User: A tryptophan sits beside a run of acidic residues in a mostly helical site on this target, a barstar domain-containing protein from a Betaproteobacteria bacterium. How do changes to a nanobody affect its fit there?

The target sequence is: MIITTASVESGISAEALAPRLREHRKSGVFRTVVVPPALETAVRDAGLAFIAVDAGAARTKSQFLGLLGRTLSFPSWFGRNWDALEDCLTDASWMPEPGLVIRVEGFHTYAQTDPDGFAILLDIFKTSAEYWRGEGKAFWVLFVGAPAADLELPVLIV

The starting nanobody is: QVQLVESGGGLVQAGGSLRLSCAASGSDIKVRDAGWYRQAPGKERELVAAIKLDRRTDYADSVKGRFTISRDNAKNTVYLQMNSLKPEDTAVYYCNFDIRERVGDGRTDDYYWGKGTPVTVSS

Here is the predicted structure of the unmutated complex.
Amino acid sequence: MIITTASVESGISAEALAPRLREHRKSGVFRTVVVPPALETAVRDAGLAFIAVDAGAARTKSQFLGLLGRTLSFPSWFGRNWDALEDCLTDASWMPEPGLVIRVEGFHTYAQTDPDGFAILLDIFKTSAEYWRGEGKAFWVLFVGAPAADLELPVLIV
Amino acid sequence: QVQLVESGGGLVQAGGSLRLSCAASGSDIKVRDAGWYRQAPGKERELVAAIKLDRRTDYADSVKGRFTISRDNAKNTVYLQMNSLKPEDTAVYYCNFDIRERVGDGRTDDYYWGKGTPVTVSS
């Protein structure tokens, strides 16, 4: 393949994307407008877990945290607050080996309804990624869709 | 409420080694970035080594290759391994932690200092 530096948003193959996803030291929280067609295949080829979060029906903090708890399979002690979210996301017994990719779509309604809460959510994802980079595990969160263009997040680049 | 407990200082001969520890105690806290500083008599406090939450490190030129900073996030503890010690390393060593206090939605970050642990390197 001769297009090894192409944007994730522009039809990149799973063969080009998977090596990028294995770079655990560069994992983190990213944005893209369009879900790359090869994303799930690339995640599988990279050996990472893949979790898709569709937050389209979540309007409140409680609804968003409840959705995350169910979708990410958090343990029964998850208390549906920001501190509990960070605890679950940095819990070694929860974290898949050797890492994961979380694709988040449909977040716009919650982000508009509770912008301060959404900022805390982003901070928790970023802190969790920083923690797992230090533990040698890949922690990728990809916010996708047209509303992602408005986020102050880097675009995932191969 | 947050307390930093330093240990591992003392008297050592030149060429020797010491291992400093700094543990943060308190409920619902997270240690983020951390570092060790030192202050010799009559001198300003200077950075010795820093470590980020993702474990990237930075060292003062005078200690590179001799000192190693490390962290145990499960214990909220940071270590400074000091090898090939020289009399010029004599100082009071202070840990400095960037600590996030967690109180539900009222999360805050602040810097905390240890009380210092003396290190004396005799020739």
């Amino acid at each position: 393949m001769i297009i090894t530096t192409a944007s994730v948003e522009s039809g990149i193959s799973a063969e080009a994307l998977a090596p990028r996803l294995r770079e655990h030291r560069k994992s983190g929280v990213f944005r893209t407008v369009v879900v790359p067609p090869a994303l799930e295949t690339a995640v599988r080829d990279a050996g990472l877990a893949f979790i898709a979060v569709d937050a389209g029906a979540a309007r409140t903090k409680s609804q968003f945290l409840g959705l995350l708890g169910r979708t990410l399979s958090f343990p029964s002690w998850f208390g549906r607050n920001w501190d509990a979210l960070e605890d679950c996301l940095t819990d070694a017994s929860w974290m898949p080996e050797p890492g994961l990719v979380i694709r988040v779509e449909g977040f716009h309604t919650y982000a508009q309804t509770d912008p301060d809460g959404f900022a805390i959510l982003l901070d928790i994802f970023k802190t969790s990624a920083e923690y797992w980079r230090g533990e040698g595990k890949a922690f990728w969160v990809l916010f996708v869709g047209a509303p992602a263009a408005d986020l102050e997040l880097p675009v995932l680049i191969v | 409420q947050v307390q930093l407990v330093e240990s591992g200082g003392g008297l050592v001969q030149a060429g020797g080694s010491l291992r400093l520890s700094c543990a943060a105690s308190g409920s619902d806290i997270k240690v983020r970035d951390a570092g060790w500083y030192r202050q010799a008599p009559g001198k300003e406090r200077e950075l010795v080594a820093a470590i980020k939450l993702d474990r990237r490190t930075d060292y003062a030129d005078s200690v590179k290759g001799r000192f190693t900073i490390s962290r145990d996030n499960a214990k909220n503890t940071v270590y400074l391994q000091m090898n090939s010690l020289k009399p010029e390393d004599t100082a009071v060593y202070y840990c400095n932690f960037d600590i996030r206090e967690r109180v539900g939605d009222g999360r805050t970050d602040d810097y905390y200092w240890g009380k210092g642990t003396p290190v004396t390197v005799s020739s």

Expert: All structures and binding outcomes here are computed, not measured. Numbering runs sequentially along each chain, not by an antibody scheme. Each mutant is compared with the reference, the best design so far.

User: Does changing the binder's arginine 55 to lysine hurt binding?

Expert: No, it is predicted to help, and this mutant becomes the reference. Both CDR2 residues form a salt bridge with the target's Glu135, rest against Gly134 and hydrogen-bond to its backbone, so the contacts don't explain the gain.

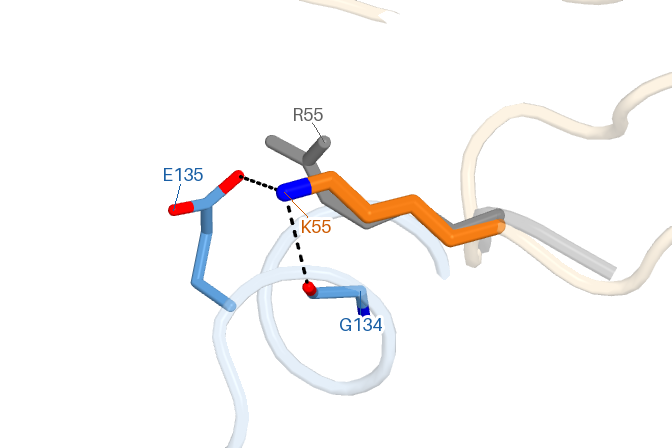
Arginine 55 to lysine near the target's Gly134 and Glu135, with the old side chain gray, the new one orange and target residues blue. These views use one predicted model apiece and draw its polar contacts as dashes; the text counts only contacts that most of the models share.

User: Does lysine 55 to isoleucine improve on the reference?

Expert: No, predicted binding declines sharply, with no reliable placement on the target. Isoleucine cannot pair with the target's Glu135, which suggests this position needs a positive charge.

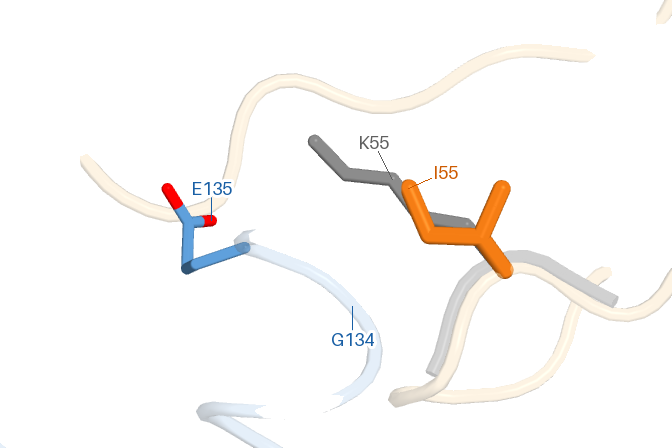
Lysine 55 to isoleucine, beside the target's Gly134 and Glu135.

User: Is the binder improved by aspartate 105 to asparagine?

Expert: It appears not; modelled binding is far worse, with no dependable pose. In CDR3, Asp105 pairs with the target's Lys61, leans on Trp82 and hydrogen-bonds to its backbone. Asparagine is similar in shape but neutral, so the charge probably matters.

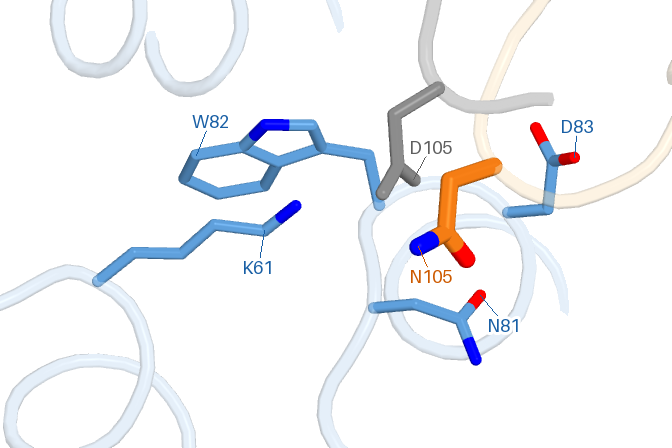
Aspartate 105 to asparagine, near the target's Lys61 and Trp82.

User: Any binding penalty from arginine 100 to tyrosine?

Expert: Yes, a large predicted penalty, and the pose becomes uncertain. Arg100 in CDR3 forms salt bridges with the target's Glu86 and Asp123, which a neutral ring cannot supply.

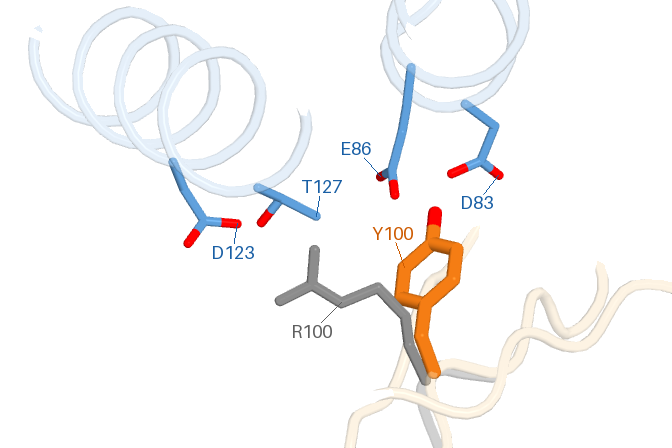
Arginine 100 to tyrosine, near the target's Glu86 and Asp123.

User: Would the binder bind better or worse after lysine 30 to arginine?

Expert: Better, by prediction, and this is the new reference. The CDR1 lysine pairs with the target's Asp87; arginine instead pairs with Glu86, and both hydrogen-bonds to and packs against Thr90. Its broader charged tip may let it engage both neighbors at once.

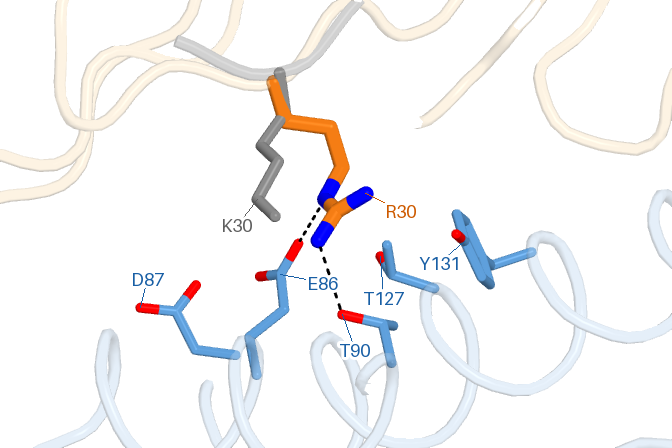
Lysine 30 to arginine, among the target's Glu86, Asp87 and Thr90.

User: Does binding survive aspartate 54 to threonine intact?

Expert: No, it is expected to weaken greatly, with no convincing pose. Asp54 in CDR2 lies against the target's like-charged Glu130 but forms a salt bridge with Arg133. That attraction apparently outweighs the repulsion.

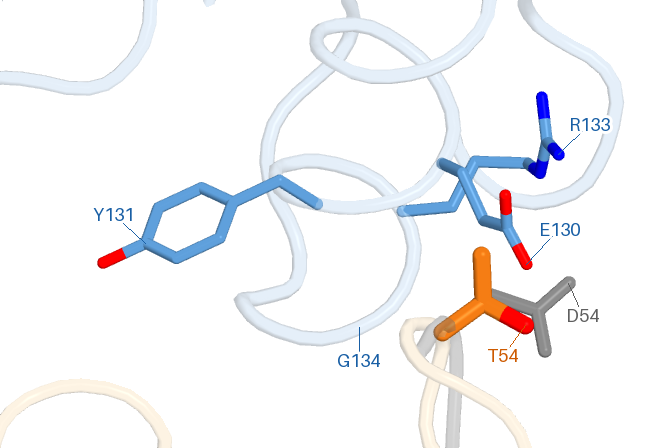
Aspartate 54 to threonine, beside the target's Glu130 and Arg133.

User: Does arginine 107 to tyrosine hurt binding?

Expert: Yes, badly in the prediction, which finds no trustworthy fit. Arg107 in CDR3 pairs with the target's Asp83 and Glu86 while resting on Ile124. Tyrosine could offer packing, but not the charge.

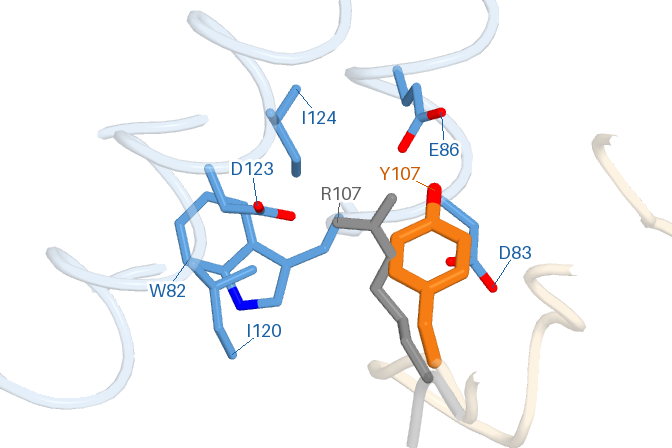
Arginine 107 to tyrosine, near the target's Asp83, Glu86 and Ile124.

User: Does lysine 52 to tyrosine, together with aspartate 105 to phenylalanine, improve on the reference?

Expert: No, computed binding falls steeply and the placement is unreliable. Lys52 in CDR2 only grazes the target's Glu130, while phenylalanine gives up Asp105's salt bridge to the target's Lys61. That loss could suffice, judging from the asparagine mutant, but neither change is isolated.

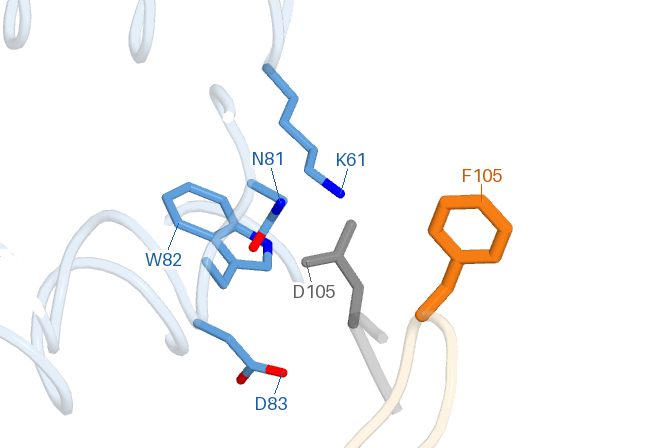
Aspartate 105 to phenylalanine, near the target's Lys61 and Trp82.

User: Is the binder improved by arginine 32 to asparagine?

Expert: It appears not; predicted binding worsens greatly, without a settled pose. Arg32 in CDR1 hydrogen-bonds to the target's Thr127. Asparagine can make hydrogen bonds too, but may be too short to reach.

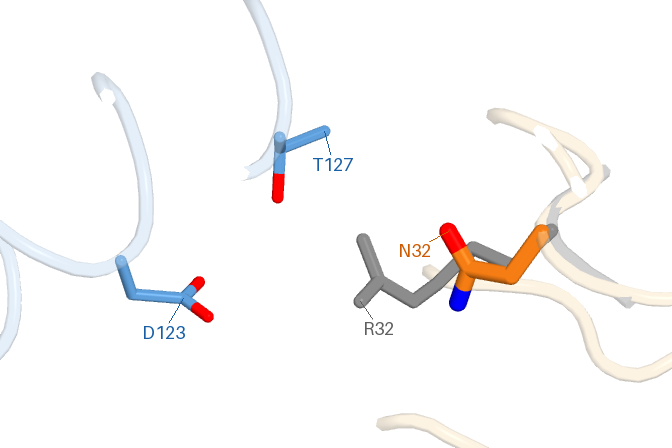
Arginine 32 to asparagine, near the target's Asp123 and Thr127.

User: Any penalty from arginine 100 to histidine?

Expert: Yes, a heavy one is predicted, with no clear binding position. Histidine is shorter and mostly uncharged, so like tyrosine it probably cannot maintain the salt bridges to the target's Glu86 and Asp123.

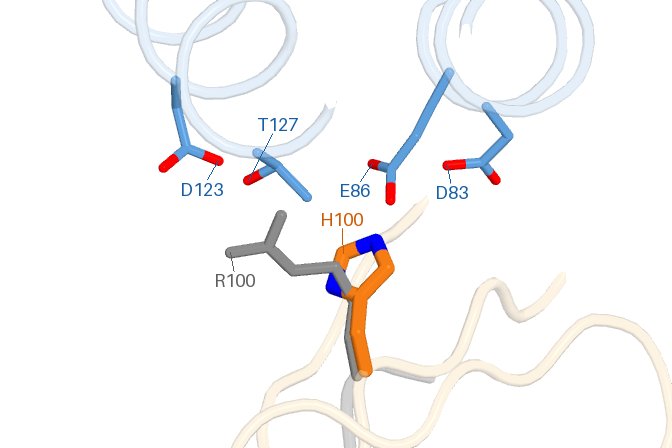
Arginine 100 to histidine, near the target's Glu86 and Asp123.

User: Would binding be better or worse after arginine 32 to serine?

Expert: Much worse, according to the model, which cannot place the binder reliably. Serine, like asparagine, is short and neutral, so reach to the target's Thr127, positive charge near this acidic surface, or both may be needed.

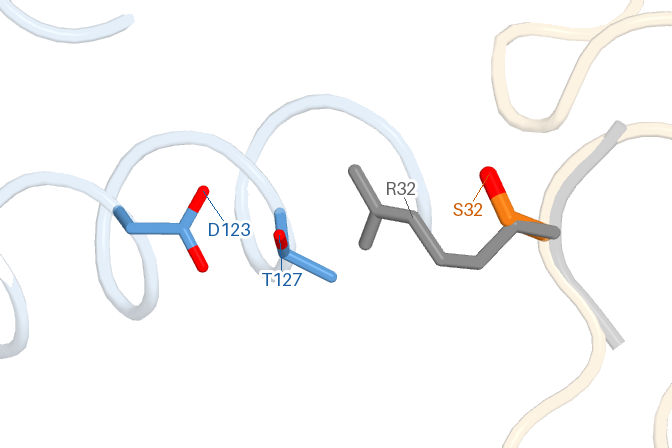
Arginine 32 to serine, near the target's Asp123 and Thr127.

User: Does binding survive arginine 30 to asparagine plus aspartate 54 to valine?

Expert: No, it is predicted to weaken severely, leaving the pose in doubt. The mutant removes the charges that pair with the target's Glu86 and Arg133, respectively. Either loss could be responsible.

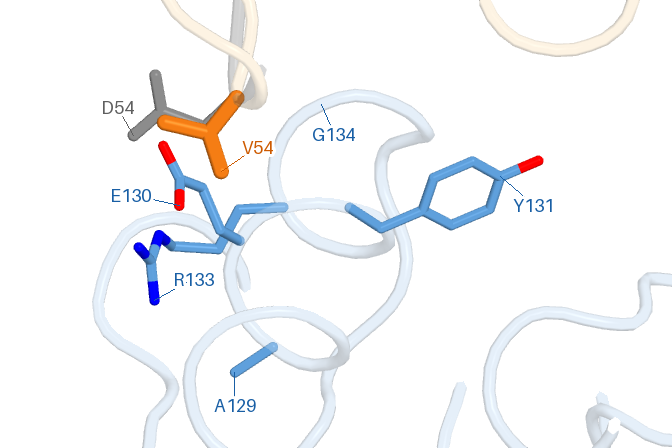
Aspartate 54 to valine, beside the target's Glu130 and Arg133.

User: Does leucine 53 to proline hurt binding?

Expert: Yes, modelled binding suffers greatly, and no credible pose emerges. Leu53 in CDR2 nestles against the target's Glu130 and Tyr131. Proline offers less reach and may distort the loop.

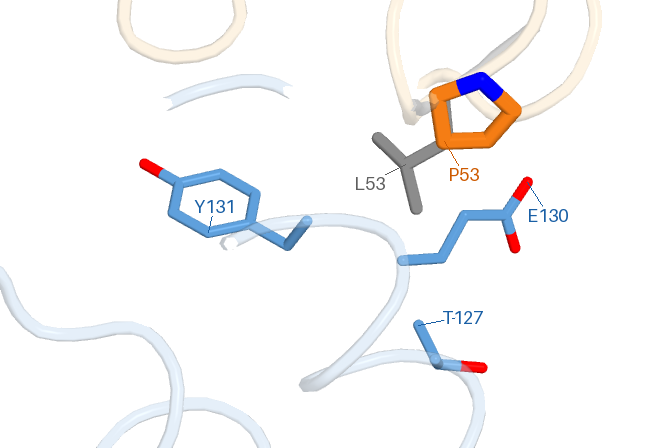
Leucine 53 to proline, beside the target's Glu130 and Tyr131.

User: Does leucine 53 to tryptophan improve on the reference?

Expert: No, predicted binding drops a long way, with no secure placement. Tryptophan may be too bulky for leucine's spot against the target's Glu130 and Tyr131. Taken with proline, this suggests shape matters here as well as hydrophobicity.

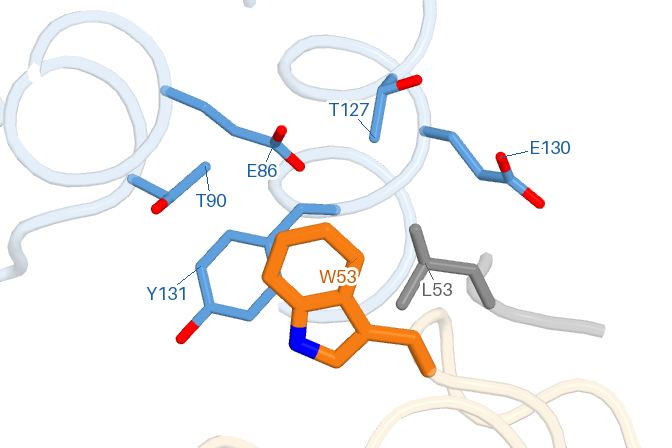
Leucine 53 to tryptophan, beside the target's Glu130 and Tyr131.

User: Is the binder improved by aspartate 28 to asparagine with arginine 56 to lysine?

Expert: It appears so in the prediction, and both changes enter the reference. Neither original residue touches the target consistently. Asn28 in CDR1 now brushes the target's Asp83, Lys56 in CDR2 approaches the like-charged Arg25, and the binder's Arg102 gains packing against Glu86. Shedding a negative charge near an acidic surface may help, but neither change can be credited alone.

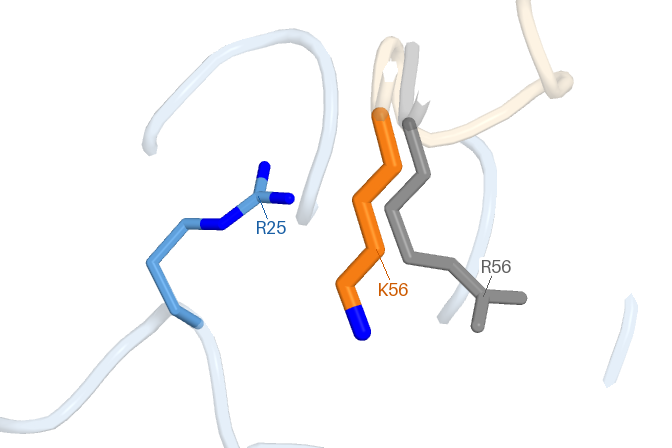
Arginine 56 to lysine, near the target's Arg25.

User: Any penalty from lysine 55 to arginine combined with glycine 104 to aspartate?

Expert: Yes, a penalty is predicted. Position 55 keeps its contacts. Asp104 in CDR3 retains glycine's backbone hydrogen bond to the target's Asp83 and adds a salt bridge to Lys61, packing against Asn81 and Trp82, and a hydrogen bond to Trp82's backbone. However, it brings negative charge close to Asp83, and the binder's Asp105 loses its packing on Trp82. These costs may offset the additions, though the arginine could also be responsible.

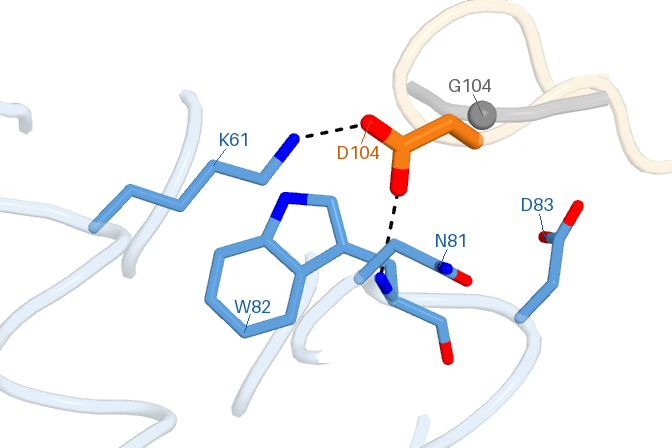
Glycine 104 to aspartate, among the target's Lys61, Asn81, Trp82 and Asp83.

User: Would binding be better or worse after lysine 55 to arginine alone?

Expert: Worse, in the model, so the previous decline cannot be pinned on Asp104. Contacts with the target's Gly134 and Glu135 persist, while CDR3 contacts shift: the binder's Arg107 loses its salt bridge to Asp83, and Arg100 gains one to Glu86. Why lysine is preferred remains unclear.

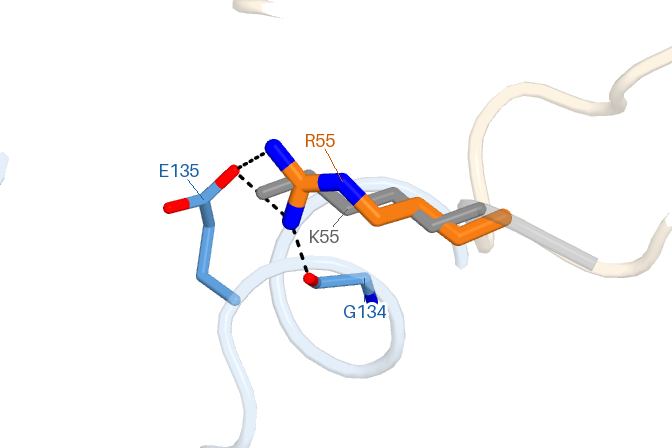
Lysine 55 to arginine, beside the target's Gly134 and Glu135.

User: Does binding survive arginine 107 to histidine intact?

Expert: No, it is expected to weaken greatly. Arginine pairs with the target's Asp83 and Glu86 and lies against Ile120 and Ile124, whereas histidine only skims this patch. The binder's Val103 gains a backbone hydrogen bond to Asp83, but Asp105 loses its packing on Trp82. As with tyrosine, losing a long, positive side chain is the likely cause.

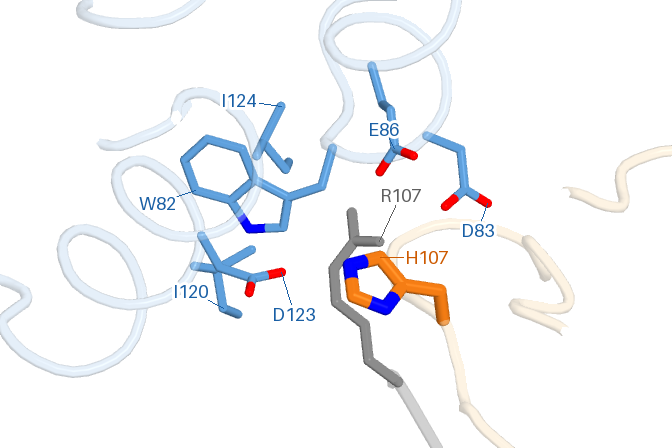
Arginine 107 to histidine, near the target's Asp83, Glu86, Ile120 and Ile124.

User: Which design is best overall?

Expert: The one carrying aspartate 28 to asparagine, lysine 30 to arginine, arginine 55 to lysine and arginine 56 to lysine. It is predicted to bind far better than the start, with a confidently modelled interface.

Its sequence is: QVQLVESGGGLVQAGGSLRLSCAASGSNIRVRDAGWYRQAPGKERELVAAIKLDKKTDYADSVKGRFTISRDNAKNTVYLQMNSLKPEDTAVYYCNFDIRERVGDGRTDDYYWGKGTPVTVSS

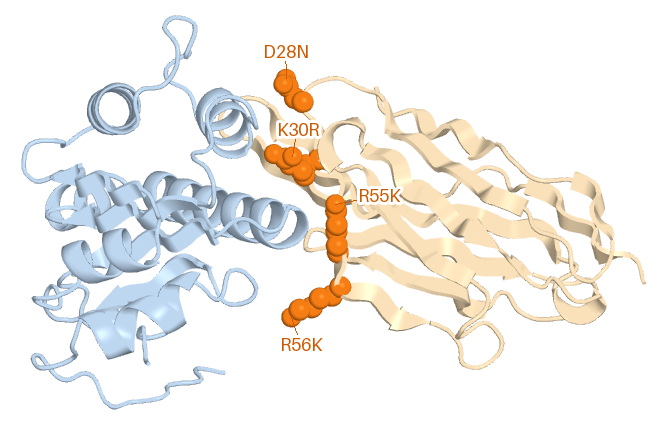
The final complex, with the target pale blue, the binder pale orange and side chains that differ from the start as orange spheres.

User: What does this target want from a binder?

Expert: The predictions favor long, positive side chains facing its acids: the binder's Arg30 at Glu86, Arg100 at Asp123, Arg107 at Asp83 and Glu86, and Lys55 at Glu135. Arg102 also pairs with the target's Glu86 and Asp87, though it is untested.

They also favor two binder acids, Asp54 for the target's Arg133 and Asp105 for Lys61 beside Trp82. The binder's Arg32 supplies a long hydrogen-bond donor for Thr127, and Leu53 a medium-sized hydrophobic side chain against Glu130 and Tyr131.

Avoid neutralizing the salt bridges, shortening Arg32, or putting proline or tryptophan at position 53. Even lysine and arginine are not interchangeable: the predictions prefer arginine at 30 and lysine at 55.